Q: What chemical problem does this site pose for a minibinder?

A: The target, small ribosomal subunit protein eS24 from a Candidatus Bathyarchaeota archaeon, presents a hydrophobic patch bordered by charges of both signs. A binder has to cover the patch while accommodating those charges. All structures and outcomes here are computed, and none is measured experimentally.

Q: Here are the sequences.

Target: MSERKFELNIVSDQPNPAVGRREICFEVHHEQSSTPTRLEVKEKLAAKLNADPSTLIIEKMVTKVNSWKTVGTAYLYDSAERAKLFTPKHILRKEFPEEAKAEEKAGEGEAEKAEKGGEEG

Starting binder: SYYELKELYKYFDKETVDFFLRDFKKYKYSKKDIIEILREYAKRHKLNISYKKIEKLADSFLKLVNQ

Co-folded model of the target and the binder:
């Protein structure tokens, strides 16, 4: 049987009822292994919190060099829509890169659309 | 109504205003809670909106929700 590559522990879980989120501090222990990816951590954290990954946003992770330990913070929102609403663009681009790419194309197309608008009337 | 929406659109896009209107109507937040929500949103997105303006925007949301 394969052994676990990393262990995840929740250090704190603080509700913020006005904003509609839980503010999570967690630790990852990855002895003899490289730092897990954002996706791997998100999947395991969501499972441990019994939560939909779309409502969970990893805000940051920092790996300690000498301890095989990563410390991080995440926000668990009441809905995926609230998660997207409050999350800054630079974190959203890490969490949803395909949406960021589509938004970039839409901006380019709107500039061209403005020049075309005068002929149909 | 129209005046309140124009004021909100100065600071928030249409999708954000629509979300807040649905959310505030559904959960019936107090003015104090709405102010906290708008301040957190502004902080997270680095929008420089004064506290007095946030209070005025919260009033605009409440007028629209209570129509």
């Amino acid at each position: 049987m394969s052994e676990r590559k990393f262990e995840l522990n929740i250090v704190s879980d603080q509700p913020n009822p006005a904003v509609g989120r839980r503010e999570i501090c967690f630790e990852v222990h990855h002895e003899q292994s490289s730092t897990p990816t954002r996706l791997e951590v998100k999947e395991k954290l969501a499972a441990k919190l019994n939560a939909d990954p779309s409502t969970l946003i990893i805000e940051k992770m920092v790996t300690k060099v000498n301890s095989w330990k990563t410390v991080g913070t995440a926000y668990l929102y009441d809905s995926a829509e609230r998660a997207k609403l409050f999350t800054p663009k630079h974190i959203l681009r890490k969490e949803f890169p395909e949406e960021a790419k589509a938004e970039e194309k839409a901006g380019e197309g709107e500039a061209e659309k403005a020049e075309k608008g005068g002929e149909e009337g | 109504s129209y005046y309140e929406l124009k004021e909100l659109y100065k600071y928030f896009d249409k999708e954000t205003v629509d979300f807040f209107l649905r959310d505030f109507k559904k959960y019936k937040y107090s003015k104090k809670d709405i102010i906290e929500i708008l301040r957190e949103y502004a902080k997270r997105h680095k929008l420089n909106i004064s506290y007095k303006k946030i209070e005025k925007l919260a009033d605009s949301f409440l007028k629209l929700v209570n129509q």

How do they meet?

A: Binder helix 2 lays T16, F19 and F20 against target L85, while binder D23 pairs with target R82. From helix 3, I37 and Y41 cover target F86, and E40 and R44 reach the charged border. Every edit is to the binder, and each design is compared with the parent sequence, the best so far.

Q: What happens with Y29V, Y41F and R44G?

A: This design is much less likely to bind, by the model, and has no reliable placement. In the parent sequence, loop residue Y29 grazes the target, Y41 covers target L85 and F86, and R44 pairs with target E59. Glycine removes that charge and may loosen helix 3, though the edits cannot be separated.

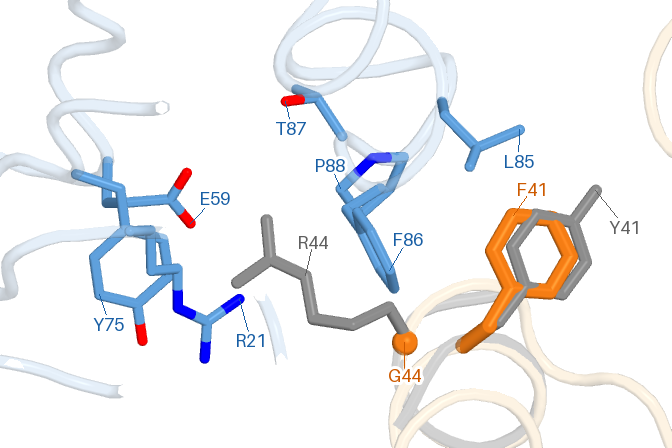
R44G and Y41F overlaid on the parent pose near target E59, L85 and F86, with old side chains gray, new ones orange and target residues blue. Here and below, any dashes link polar atoms that lie close in one sampled model; the text counts only contacts that most of the models share.

Q: And E36D with R44M?

A: The predicted chance of binding is about unchanged, so the parent sequence stays. The shorter D36 only brushes target A18. M44 gives up the salt bridge to target E59 but lies against target Y75 and F86, while binder Y29 gains a hydrogen bond to target R82. These gains may offset the losses.

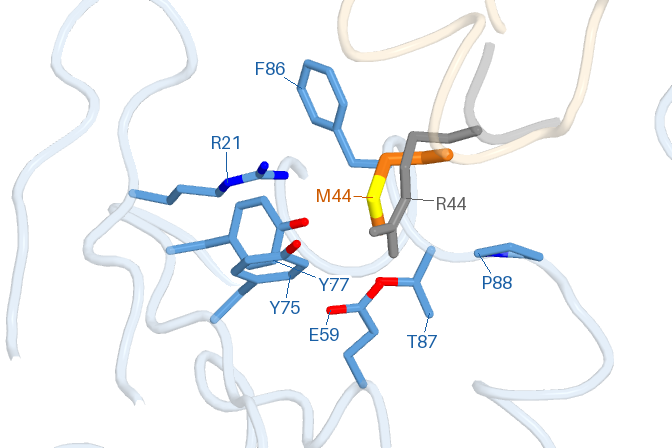
R44M beside target E59, Y75 and F86.

Q: What about F20D and R44H?

A: Binding becomes far less likely, and the model cannot settle on a pose. Aspartate puts a charge where F20 meets the hydrophobic target L85, and histidine lacks arginine's reach toward target E59. Either could be costly.

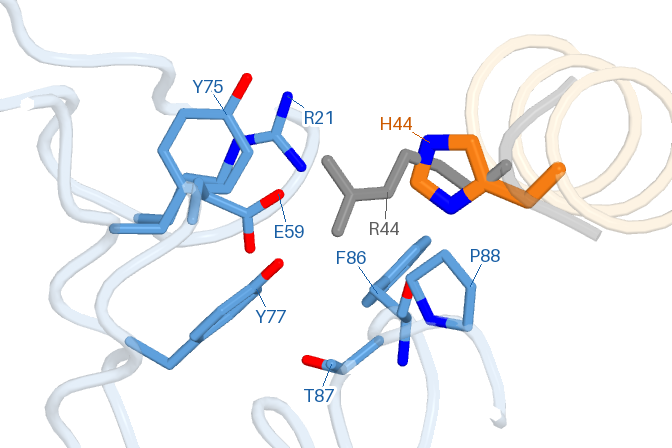
R44H overlaid on the parent pose near target R21, E59 and Y75.

Q: How do D18E, R44Y and H45Q fare?

A: The model finds this design much less likely to bind and gives no dependable complex. Binder D18 has no lasting contact to lose. The others do: tyrosine cannot keep R44's salt bridge, and glutamine may not reproduce H45's hydrogen bond to the backbone of target L85.

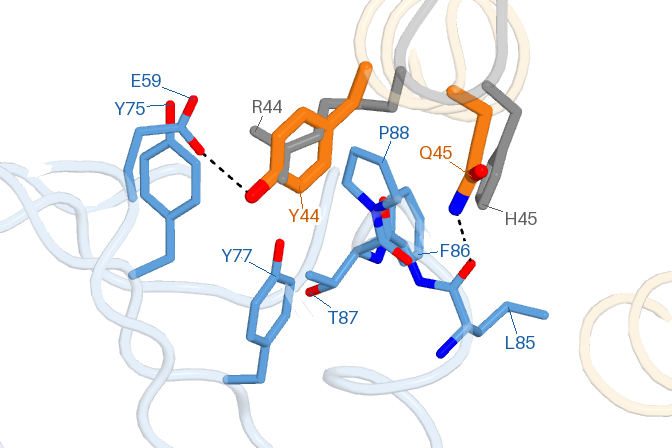
R44Y and H45Q near target E59, Y75 and L85.

Q: Suppose the edits are F19W, F20L and Y41M?

A: The modelled likelihood of binding falls sharply, with no trustworthy pose. All three original rings touch target L85, and F19 also lies along target E81 and R82. The replacements are still hydrophobic, which suggests that shape matters too.

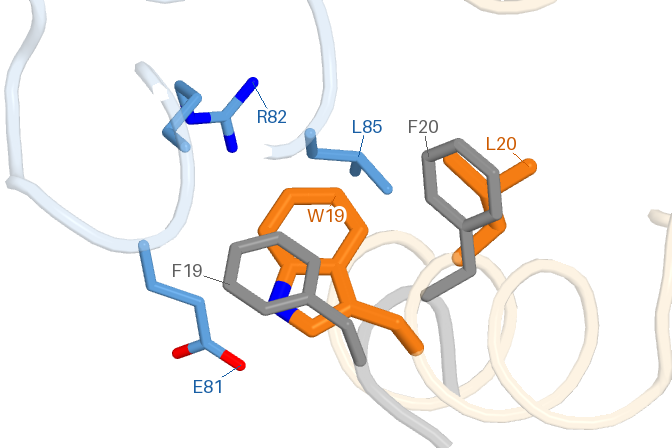
F19W and F20L near target E81, R82 and L85.

Q: What comes of D23E, E40S and Y41F?

A: They leave the design far less likely to bind, by the model, and its position is unresolved. Serine cannot replace E40's salt bridge to target R21, and the longer E23 may alter the pairing with target R82. F41 keeps its ring but lacks the hydroxyl.

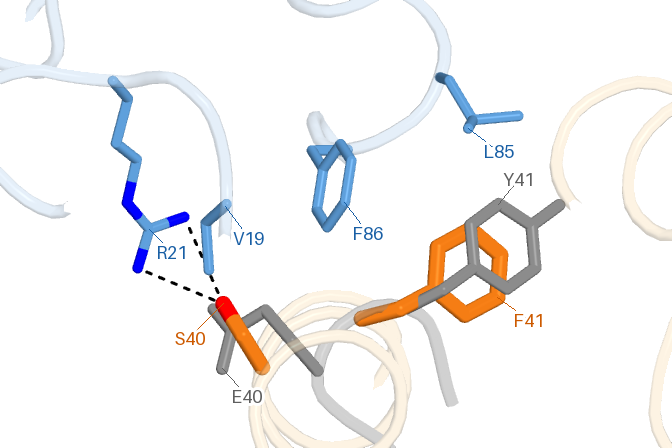
E40S and Y41F near target R21, L85 and F86.

Q: And F19E, Y41W and H45V?

A: Binding is predicted to be much less likely, and no convincing arrangement emerges. E19 brings an acid toward target E81, W41 may crowd target L85 and F86, and valine cannot make H45's side-chain hydrogen bond. Any of these could contribute.

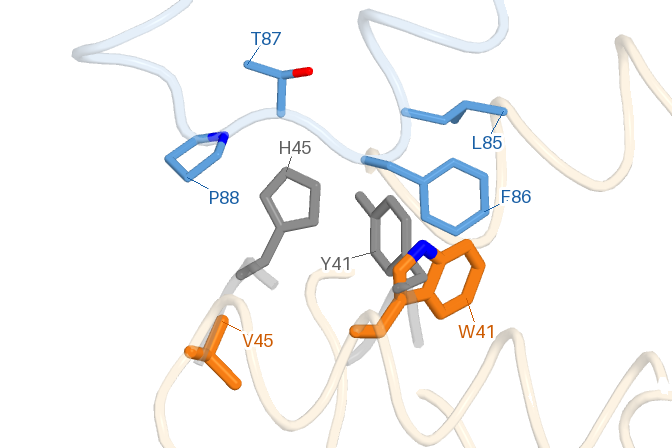
Y41W and H45V near target L85, F86 and P88.

Q: What do D13K, E15K and E40D do?

A: This design is more likely to bind, by the model, and becomes the parent sequence. In helix 3, D40 retains the salt bridge to target R21 and contact with target V19, but leaves target F86. Binder F20 now reaches that ring, and binder D33 meets target A18. The lysines, replacing acids with no stable contacts, just graze E112 in the target's acidic tail. Charge attraction may help, but no edit is isolated.

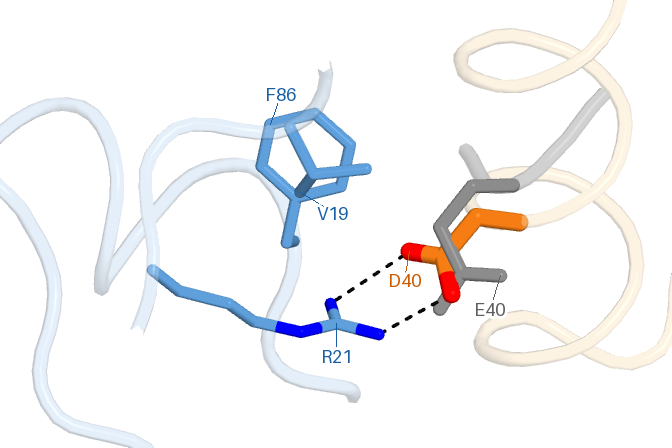
E40D beside target V19, R21 and F86.

Q: What follows from F19L and Y41H?

A: The design is far less likely to bind in the prediction, and it sits differently. Both positions leave target L85: L19 moves to target N16 and A18, while H41 hydrogen-bonds to the backbone of target A18. The original rings plausibly help hold the binder over the hydrophobic patch.

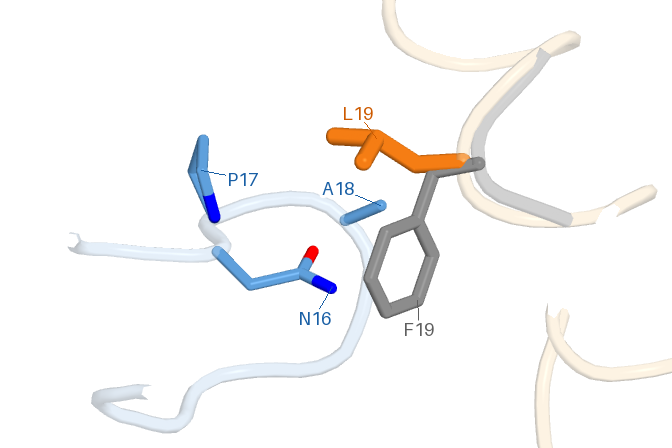
F19L near target N16, P17 and A18, with the old binder overlaid on the new pose.

Q: How about K13D and T16W?

A: By the model, binding is much less likely. D13 loses the faint contact with target E112. W16 covers target L85 and F86, but the pose shifts, taking binder F20 off target L85 and binder Y41 off both. Despite new contacts from binder E36 and H45, the bulky tryptophan seems to displace useful packing.

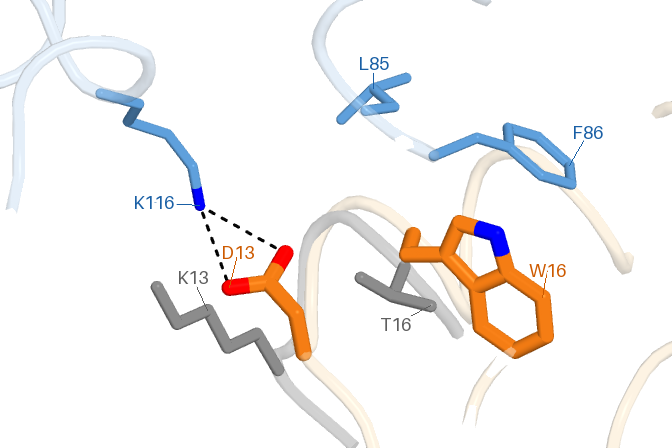
K13D and T16W with target L85, F86 and K116, the old binder overlaid on the new pose.

Q: What if D23E is paired with R44H?

A: The predicted chance of binding drops steeply. E23 still pairs with target R82. H44 touches and hydrogen-bonds to target Y75, but loses the salt bridge to target E59 and the parent sequence's hydrogen bond to the backbone of target F86. Those losses may matter, although the earlier methionine design copes without that salt bridge.

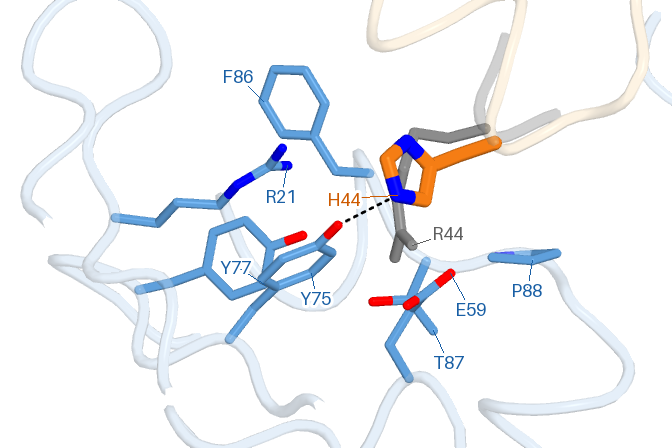
R44H beside target E59, Y75 and F86.

Q: And K14T, F20Y and Y29F?

A: The model rates this design far less likely to bind, in a different pose. Binder position 14 stays clear of the target, and Y20 keeps target F86 but loses L85. F29, now against target F86 and P88, cannot make tyrosine's hydrogen bonds to target R82 and the A18 backbone. Adding one hydroxyl and removing the other may together upset the fit.

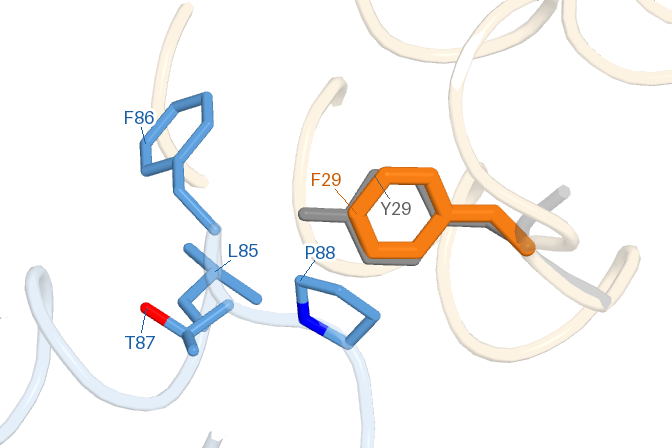
Y29F near target F86 and P88, with the old binder overlaid on the new pose.

Q: What is the result of Y41F with R44L?

A: It is much less likely to bind, by the model. F41 preserves the packing on target L85 and F86. L44 touches target F86 but gives up target E59, Y75 and the backbone hydrogen bond, and added contacts from binder H45 apparently do not compensate. Branched leucine may lack the reach of arginine or methionine.

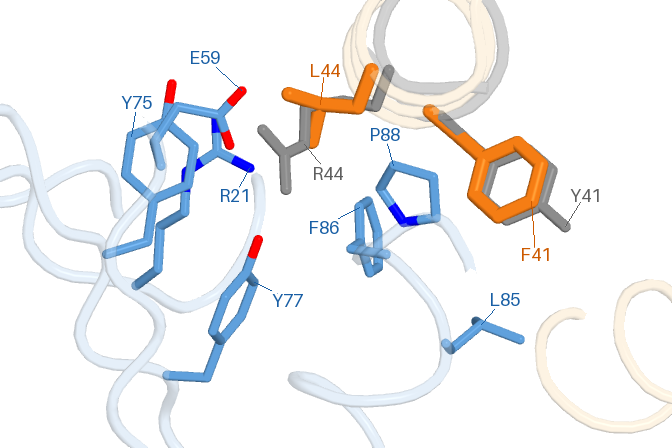
R44L and Y41F near target E59, Y75, L85 and F86.

Q: What about Y27R and E36Y?

A: Binding becomes more likely in the model, so this is the new parent sequence. Where E36 only skims the target, Y36 spreads over target N16, A18 and V19 and hydrogen-bonds to N16. The pose shifts, and binder D33 leaves target A18. R27, replacing a tyrosine without steady contacts, sits near the like charge of target R82, so the ring at 36 is the more plausible source of the gain.

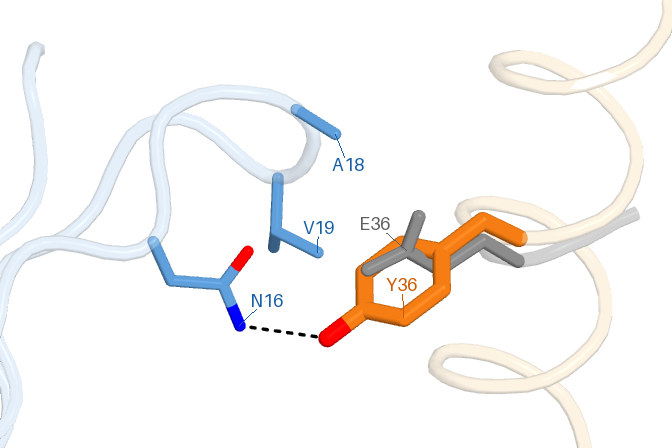
E36Y beside target N16, A18 and V19.

Q: How do K31R, Y41F and K53M compare?

A: The design is about as likely to bind as the parent sequence, by the model, and is not carried forward. Binder positions 31 and 53 have no persistent target contact before or after. F41 still covers target L85 and F86 and also touches target E115, suggesting that the hydroxyl is dispensable here.

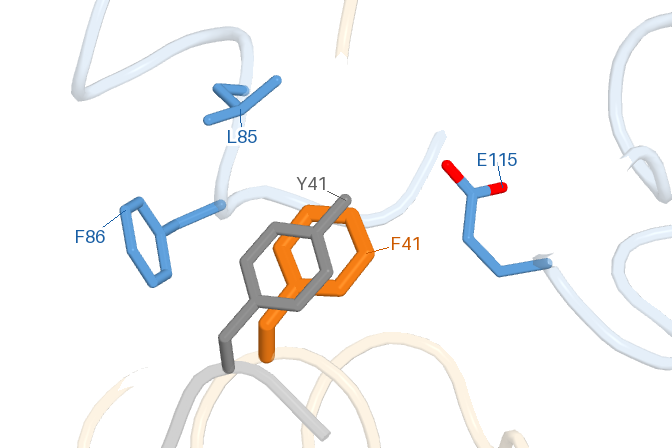
Y41F beside target L85, F86 and E115.

Q: What happens with Y29M, I37V and Y41F?

A: The model makes this design more likely to bind, and it becomes the parent sequence. M29 trades a hydrogen bond to the backbone of target A18 for packing against that residue. The smaller V37 keeps target A18 and F86 and adds V19, while F41 holds its contacts. As the pose shifts, binder R27 hydrogen-bonds to the backbone of target P17 and A18. The combination may seat the target loop more snugly.

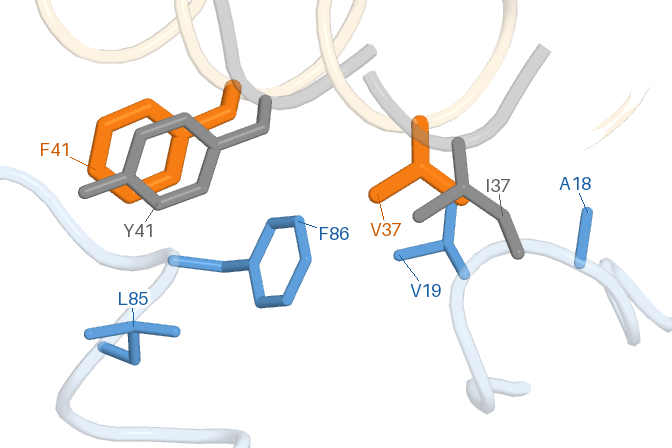
I37V and Y41F near target A18, V19, L85 and F86.

Q: And R27E, D40Q and F41T?

A: Predicted binding is far less likely, with no credible pose. Glutamate cannot donate R27's hydrogen bonds to the target backbone, glutamine lacks D40's charge for target R21, and threonine removes the ring covering target L85 and F86. Their separate costs are unknown.

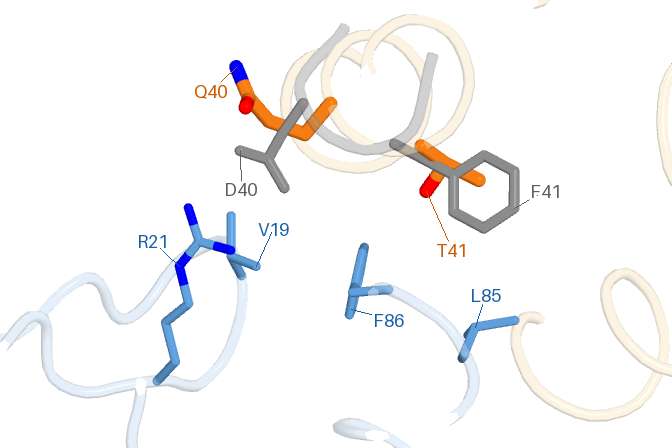
D40Q and F41T near target R21, L85 and F86.

Q: Which design is best overall?

A: The one carrying D13K, E15K, Y27R, Y29M, E36Y, I37V, E40D and Y41F. It is far more likely to bind than the start, by the model, and its interface is confidently predicted.

Final binder: SYYELKELYKYFKKKTVDFFLRDFKKRKMSKKDIIYVLRDFAKRHKLNISYKKIEKLADSFLKLVNQ

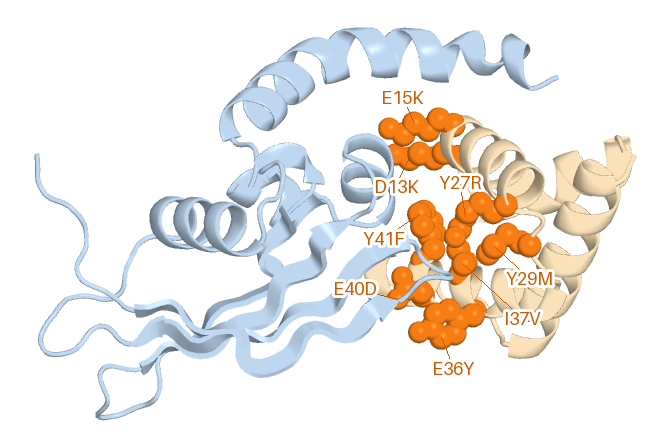
The final complex, with the target pale blue, the binder pale orange and side chains that differ from the start as orange spheres.

Q: What does this target want from a binder?

A: The predictions favor aromatic cover for target L85 and F86, from binder F19, F20 and phenylalanine or tyrosine at 41, beside a small T16. Along the target's N16 to V19 stretch, they favor Y36, hydrophobic M29 and V37, and R27 donating hydrogen bonds to the backbone.

Around that core, the best design pairs acids at binder 23 and 40 with target R82 and R21, and binder R22 with target E81. Position 44 appears to need a long, flexible side chain reaching target Y75, with arginine also engaging target E59. Binder H45 bonds to the backbone of target L85.

The predictions disfavor designs that put charge or tryptophan into the hydrophobic core, remove its rings, neutralize position 40, or place a short or ring-bearing side chain at 44. Since edits always come in groups, each single-position preference remains an inference.